Mutating a nanobody against a DUF3293 protein

The target was the DUF3293 domain-containing protein from Aeromicrobium wangtongii.

Target sequence: MSEDLLREYERTRYVVLDDLGIARADVGIGEVSDAIDAILADYGAASGVFITGWNPRSVLLDQDSNDDANARLEVDLDQAGSVILPHIGVGYESEWEPEHGFFALDLAEAEAVELATAYGQNAIVIVERGRPARLVLTPVMNP

Starting nanobody, numbered sequentially along the chain: EVQLVESGGGVVQPGGSLRLSCVASRIILGLFFMAWYRQTPGNQRDWLATIFSGGRTEYADSVKGRFTVSRDNAKNTVYLQMNSLRPEDTALYYCRDLILNYWGQGTLVTVSS

Predicted complex (target, then binder):
Amino acid sequence: MSEDLLREYERTRYVVLDDLGIARADVGIGEVSDAIDAILADYGAASGVFITGWNPRSVLLDQDSNDDANARLEVDLDQAGSVILPHIGVGYESEWEPEHGFFALDLAEAEAVELATAYGQNAIVIVERGRPARLVLTPVMNP
Amino acid sequence: EVQLVESGGGVVQPGGSLRLSCVASRIILGLFFMAWYRQTPGNQRDWLATIFSGGRTEYADSVKGRFTVSRDNAKNTVYLQMNSLRPEDTALYYCRDLILNYWGQGTLVTVSS
């Protein structure tokens, strides 16, 4: 992974939204978020995964293409049995549009990587209760 | 219509202070995730400061220690307190709702003797 791309991930906020689109909690890579941990505890979940279908390979696509990808991803996550919450990834050092996605509860890491790979995503972010959020690269980065 | 309106810009001497305000419409209730940027002619907007959902803040190295972002949720307002201003802080200052990706119109800050 290039140094620039890693820096972009490290300077992204991973935000969980409520049903009204208001931020409930956020976390950055390497951080422990008490608010994210509280959300996991409320659902009885041990972990959650920030995952999106937007902008595969970090290439900007139009909103309709991105929304279509997320609609498919939502079905896939539901079929995997995960409770999903609305998510937005925000890179505030740049003017990039916020990326919409999902915070999928108790989705196994291997399954999350497979799904992200199918959607051309370079990485996902995994949160385990009480532990720092971690960036997990997919084979899209290292084919 | 969703709107962000910046105010408080003006002309100030080096070493001076200004406080910028960003007032959001009720539709932009994502005040938990607001940021300030600035722009000089011919350049991209530079990120300055962000205030997050829990009230935590982050700052660009260029302004850390001199600028403070804060908010008053009752007034739907985010503030940027700018101290120890320098001529290189001269710019058009924007607020941005990071969730909805809305920008204000900008307010001009000029630092000159």
């Amino acid at each position: 992974m290039s140094e620039d791309l890693l820096r972009e991930y490290e300077r992204t906020r991973y935000v969980v939204l409520d049903d009204l689109g208001i931020a409930r909690a956020d976390v950055g890579i390497g951080e422990v978020s008490d608010a994210i941990d509280a959300i996991l505890a409320d659902y009885g979940a041990a972990s959650g995964v920030f995952i999106t279908g937007w902008n595969p390979r970090s290439v900007l696509l139009d909103q309709d293409s991105n929304d279509d990808a997320n609609a498919r991803l939502e079905v896939d996550l539901d079929q995997a049995g995960s409770v999903i919450l609305p998510h937005i990834g925000v890179g505030y050092e740049s003017e990039w549009e916020p990326e919409h996605g999902f915070f999928a509860l108790d989705l196994a890491e291997a399954e999350a990587v497979e799904l992200a790979t199918a959607y051309g995503q370079n990485a996902i972010v995994i949160v385990e209760r009480g532990r720092p959020a971690r960036l997990v690269l997919t084979p899209v980065m290292n084919p | 219509e969703v709107q962000l309106v910046e105010s408080g810009g003006g002309v100030v001497q080096p070493g001076g202070s200004l406080r910028l305000s960003c007032v959001a419409s009720r539709i932009i209730l994502g005040l938990f995730f607001m940021a300030w940027y600035r722009q000089t002619p011919g350049n991209q907007r530079d990120w300055l400061a962000t205030i997050f959902s829990g009230g935590r803040t982050e700052y660009a190295d260029s302004v850390k220690g001199r600028f403070t972002v804060s908010r008053d949720n009752a007034k739907n307002t985010v503030y940027l307190q700018m101290n120890s201003l320098r001529p290189e802080d001269t710019a058009l200052y924007y607020c941005r709702d990071l969730i909805l990706n809305y920008w204000g119109q900008g307010t001009l800050v000029t630092v000159s003797s």

All structures and outcomes described here were predicted by computation, and none was verified by measurement.

The first variant carried Thr50Val in the binder's CDR2 and Leu98Phe in CDR3, and its predicted association with the target was on par with the starting design's. Thr50 had only grazed target Tyr92, whereas valine, with a methyl in place of the hydroxyl, rested against it. Phe98 covered target Val90 and Tyr92 as leucine had. Elsewhere, binder Glu58 gained a salt bridge to target Arg11, while binder Ile99 lost its packing against target Ile88. Gains and losses may have cancelled, and the starting nanobody remained the working design.

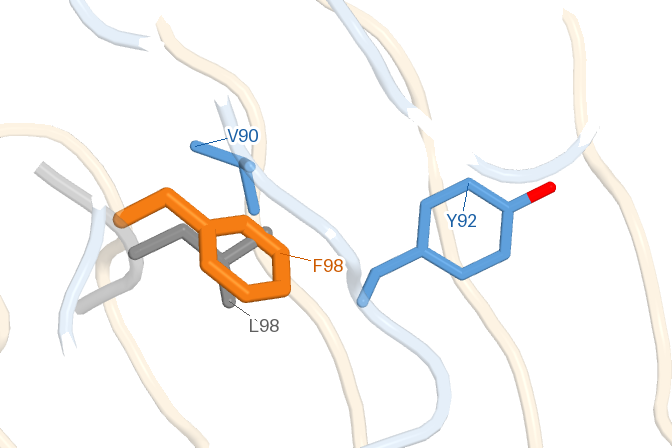
Leu98Phe beside target Val90 and Tyr92, with the old side chain in gray, the new one in orange and target residues in blue. Dashes in these pictures mark polar contacts in a single prediction; only those that persist from model to model count as bonds in the text.

For Phe52Leu with Arg56Ser, both in CDR2, the prediction was, in a word, better. Leu52 kept the contact with target Arg13 but gave up the one with Tyr92. Binder Arg56 had formed a salt bridge with target Glu31 while lying close to the like charge of target Arg13, and serine made no lasting contact. Relief of that repulsion may have outweighed the lost bridge, although neither mutation was tested alone. Both entered the working design.

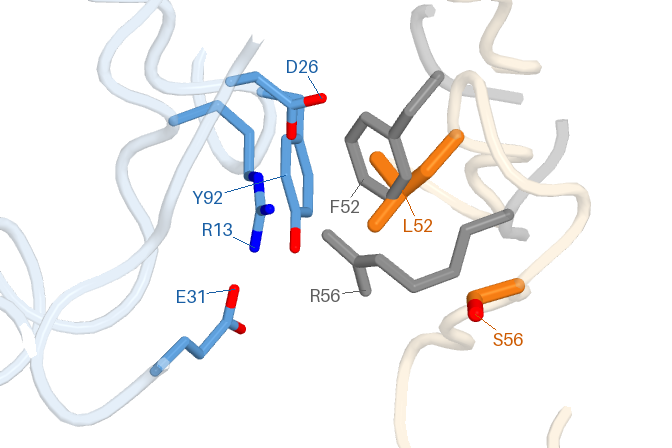
Phe52Leu and Arg56Ser with target Arg13, Asp26, Glu31 and Tyr92.

With Thr50Ile in CDR2 and Asn101Trp in CDR3, modelled affinity appeared lower than the working design's. Ile50 lay against target Tyr92, as threonine by now did too. Asn101 had contacted target Pro98, and the much larger tryptophan spread across Glu95, Trp96, Glu97 and Pro98. However, binder Arg45 lost its backbone hydrogen bond to target Glu95, and binder Arg96 lost both its bond to the target's Ser94 backbone and its packing against Glu95. The added bulk may have disturbed polar contacts worth more than the surface it covered. The pair was dropped.

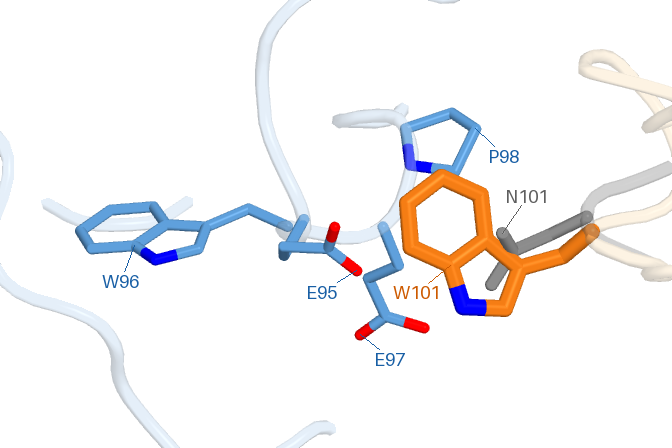
Asn101Trp with target Glu95, Trp96, Glu97 and Pro98.

Following Leu31Phe in CDR1 and Arg96Thr in CDR3, predicted affinity decreased sharply relative to the working design. Leu31 had merely brushed target Ile22 and Ala23, but Arg96 had hydrogen-bonded to the backbone of target Ser94 and Trp96 and leaned on Glu95. Threonine was probably too short to do the same. The variant could not be placed reliably on the target, so its new contacts were unknown, and it was set aside.

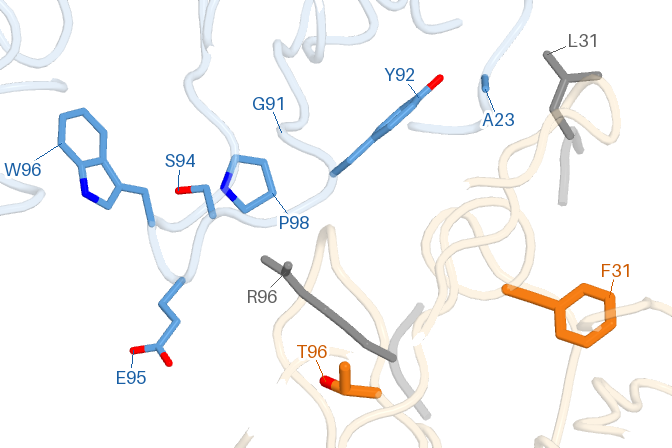
Arg96Thr and Leu31Phe with target residues including Ala23, Ser94, Glu95 and Trp96.

The computed effect of Phe33Ala in CDR1 and Glu58Trp in CDR2 on binding was strongly negative. In the working design, Phe33 lay against target Arg13, Val15 and Asp26, and Glu58 hydrogen-bonded to target Tyr92. Alanine would have removed most of that packing, and tryptophan would have put a bulky ring where a hydrogen-bond acceptor had been. No dependable complex emerged to confirm either idea, and neither mutation was kept.

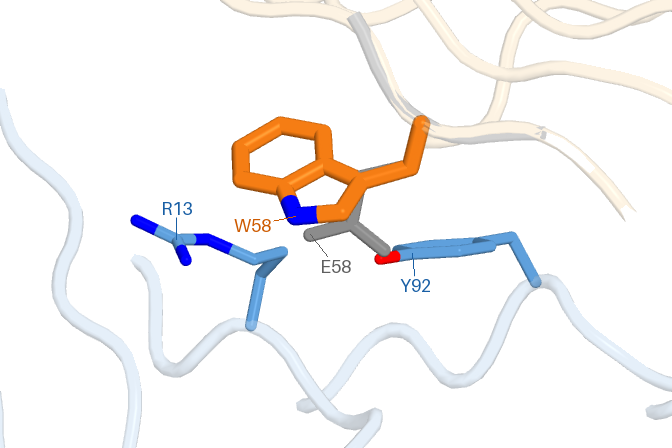
Glu58Trp, laid onto the earlier design's pose, with target Arg13 and Tyr92.

The pairing of Leu52Asp in CDR2 with Leu98Met in CDR3 underperformed the working design by a wide margin in the prediction. Leu52 had packed against target Arg13, and Leu98 against target Val90 and Tyr92. Aspartate might seem a natural partner for arginine, but burying a charge is costly, and flexible methionine might fit less snugly than leucine. The binding geometry was too uncertain to tell, and both leucines stayed.

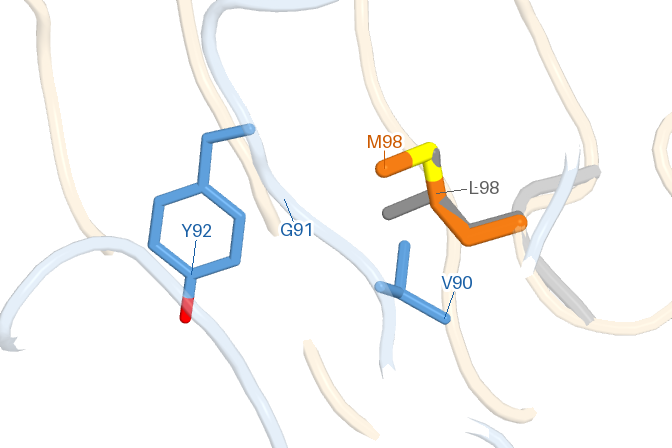
Leu98Met with target Val90, Gly91 and Tyr92.

For the binder carrying Gly30Asn in CDR1 and Arg96Trp in CDR3, modelled association was heavily disfavored relative to the working design. Gly30 had made only glancing contact with target Ile22, whereas Arg96 had held the target loop from Ser94 to Trp96. Tryptophan is large but lacks arginine's charge and its several hydrogen-bond donors, which suggested that size could not replace them. The variant found no convincing position on the target and was discarded.

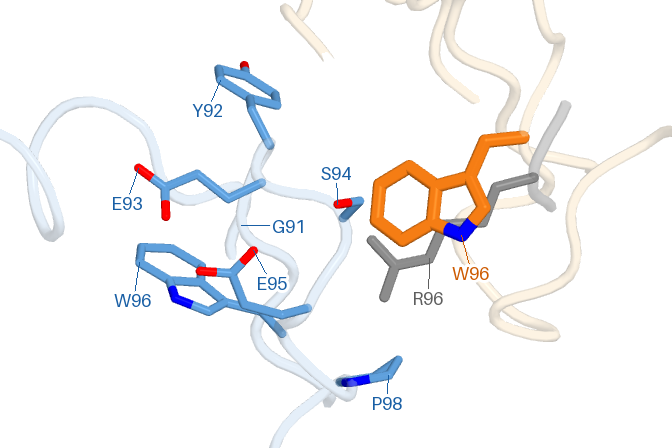
Arg96Trp with target residues including Tyr92, Ser94, Glu95 and Trp96.

Summed up briefly, the prediction for Leu29Phe with Phe33Leu, both in CDR1, was far better. Neither residue at position 29 touched the target consistently. Leu33 retained the contacts with target Arg13 and Asp26 and let go of Val15. Its binder neighbor Phe32 newly settled against target Ala23, Ala25 and Asp26, while binder Arg96 stopped packing against target Glu95. A smaller but still hydrophobic residue at 33 may have let CDR1 sit closer, although Phe29 could also have reshaped the loop. Both mutations were carried forward.

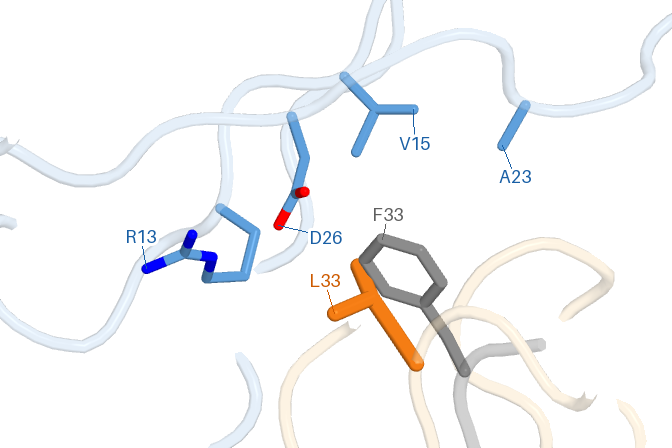
Phe33Leu with target Arg13, Val15, Ala23 and Asp26.

The variant with Leu52Val in CDR2 and Leu98Phe in CDR3 seemed to have lower predicted affinity than the new working design. Leucine had packed against target Arg13, but the shorter valine only skimmed Arg13 and Asp26. Phe98 again preserved the contacts with target Val90 and Tyr92. Since it had earlier been part of a neutral pair, lost reach at position 52 was the likelier cause. The working design was unchanged.

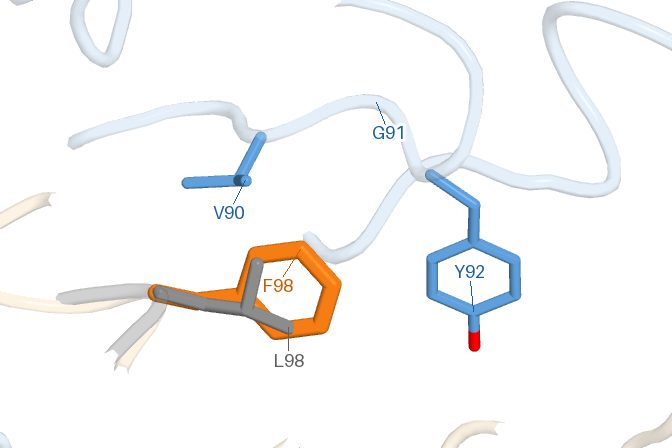
Leu98Phe with target Val90, Gly91 and Tyr92.

After Phe32Tyr in CDR1 and Gly54Asp in CDR2, computed affinity increased over that of the working design. Tyr32 kept the ring's packing against target Ala23, Ala25 and Asp26 and added hydrogen bonds to both the backbone and the side chain of Asp26. Position 54 had no stable target contact before or after. Tyrosine's hydroxyl therefore offered the simplest explanation, though an indirect contribution from Asp54 could not be excluded. Both mutations joined the working design.

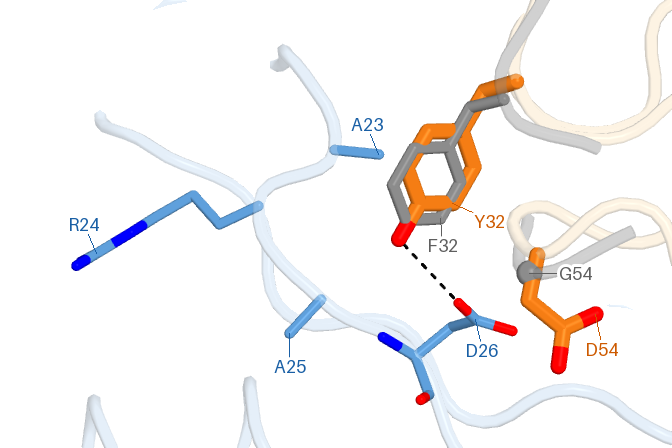
Phe32Tyr and Gly54Asp with target Ala23, Arg24, Ala25 and Asp26.

Together, Tyr59Glu in CDR2 and Arg96Tyr in CDR3 had a strongly negative effect on predicted binding. Tyr59 had scarcely reached target Arg11, while Arg96 had still bonded to the backbone of target Ser94 and Trp96. A tyrosine hydroxyl would be a poor substitute for the guanidinium group that spanned those sites. The modelled complex was too unreliable to show new contacts, and the mutations were not retained.

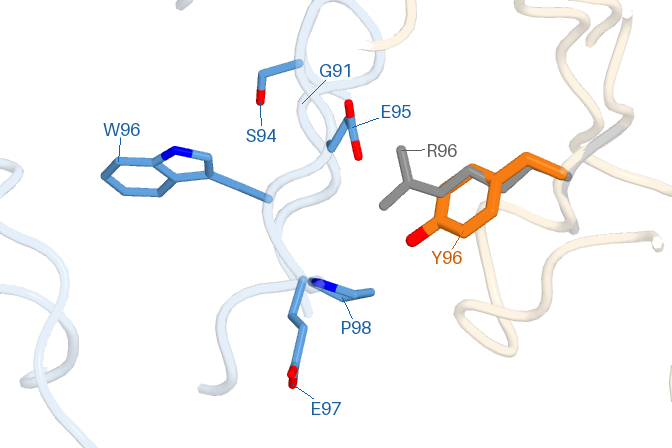
Arg96Tyr, laid onto the earlier design's pose, with target Gly91 and Ser94 through Pro98.

Combining Arg96Tyr with Leu98Val, both in CDR3, gave a variant predicted to fall far short of the working design. Besides removing the arginine that bonded to target Ser94 and Trp96, it shortened the side chain that had covered target Val90 and Tyr92. Two neighboring holds may thus have weakened at once, although no clear binding mode was obtained. It too was dropped.

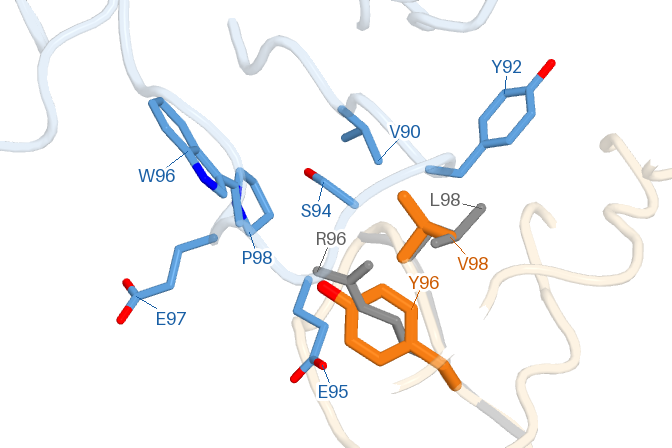
Arg96Tyr and Leu98Val, laid onto the earlier design's pose, with target residues including Val90, Tyr92, Ser94 and Trp96.

With Tyr32His in CDR1 and Arg96Ser in CDR3, association was predicted to be much less favorable than for the working design. Histidine's smaller ring might not have reproduced tyrosine's packing and hydrogen bonds at target Asp26, and serine probably could not reach the backbone of target Ser94 and Trp96. The binder's placement was unresolved, and the working design stood.

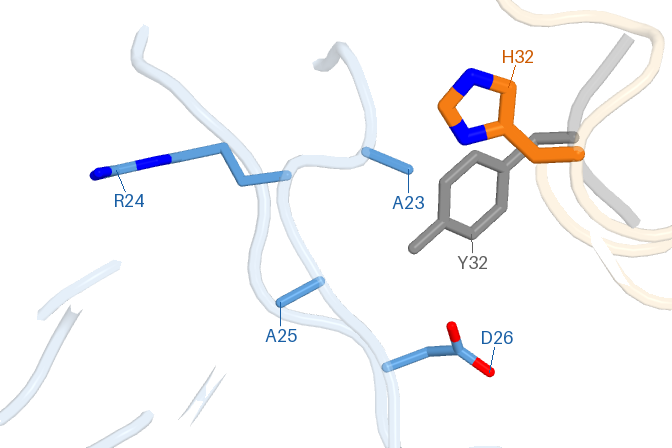
Tyr32His, laid onto the earlier design's pose, with target Ala23, Arg24, Ala25 and Asp26.

The computed verdict on Glu58Pro in CDR2 with Leu98Arg in CDR3 was, in short, far worse. Proline's side chain could not replace the hydrogen bond from Glu58 to target Tyr92, and arginine brought a charge to the position that had faced the hydrophobic surface of target Val90 and Tyr92. Either might explain why no trustworthy arrangement was found. Neither was adopted.

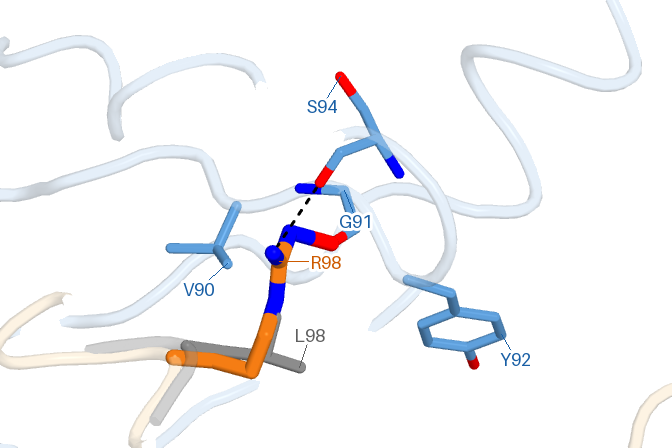
Leu98Arg with target Val90, Gly91, Tyr92 and Ser94.

For Phe29Ile in CDR1 with Thr50Phe in CDR2, modelled affinity appeared much lower than the working design's. By this stage Phe29 rested on target Ile22, which isoleucine hardly reached. Phe50 kept threonine's contact with target Tyr92 and added Arg13, but binder Glu58 now lay near the like charge of target Glu31. Lost packing, crowding by the new ring and charge repulsion could all have contributed. The variant was set aside.

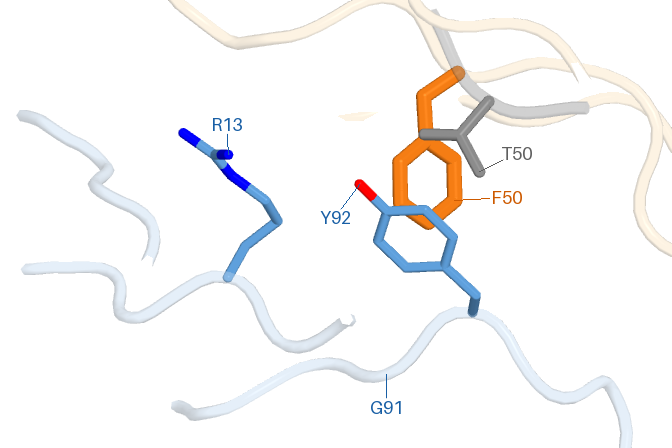
Thr50Phe with target Arg13, Gly91 and Tyr92.

The CDR3 pair Arg96Ser and Leu98Thr greatly underperformed the working design in predicted binding. Small polar residues replaced both the arginine that had reached target Ser94 and Trp96 and the leucine that had covered target Val90 and Tyr92. Both interactions were plausibly weakened, though the complex was too uncertain to inspect, and the pair was not kept.

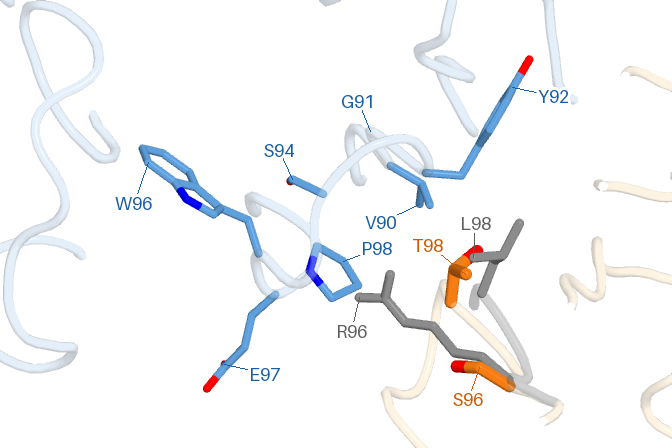
Leu98Thr and Arg96Ser, laid onto the earlier design's pose, with target residues including Val90, Tyr92, Ser94 and Trp96.

The best design overall carried Leu29Phe, Phe32Tyr, Phe33Leu, Phe52Leu, Gly54Asp and Arg56Ser. It was predicted to bind far better than the starting nanobody, with a confidently modelled interface.

Final sequence: EVQLVESGGGVVQPGGSLRLSCVASRIIFGLYLMAWYRQTPGNQRDWLATILSDGSTEYADSVKGRFTVSRDNAKNTVYLQMNSLRPEDTALYYCRDLILNYWGQGTLVTVSS

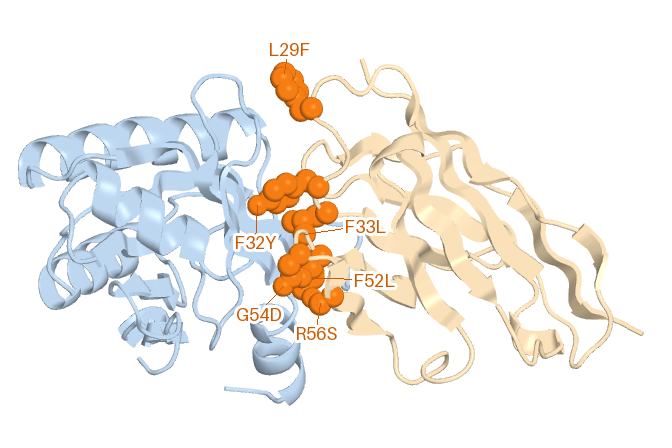
The whole final complex, with the target in pale blue, the binder in pale orange and side chains that differ from the start as orange spheres.

The predictions favored a binder that held the target's stretch from Val90 to Pro98 with both polar and hydrophobic contacts. Binder Arg96 bonded to the backbone of that stretch, and Leu98 covered target Val90 and Tyr92. Binder Tyr37, Trp47, Thr50 and Glu58 also gathered around Tyr92, while framework Arg45 and Trp103 met target Glu95. On the rest of the site, the favored binder had an aromatic hydrogen-bond donor at 32 and a small polar Ser53 for target Asp26, leucines at 33 and 52 for target Arg13, phenylalanine at 29 for target Ile22, and hydrophobic Ile99 for target Val15, Ala23 and Ile88.

Because mutations came in pairs, the lessons on what to avoid remained inferences. The most consistent was to keep binder Arg96, since every variant without it fared far worse. At 98, phenylalanine preserved the contacts without evident benefit, and shorter, more flexible or charged residues appeared only in much poorer variants. The predictions also leaned against bulky residues at 50 and 101, side chains smaller than leucine at 33 and 52, loss of the hydrogen-bond acceptor at 58, and a positive charge at 56 beside the target's Arg13.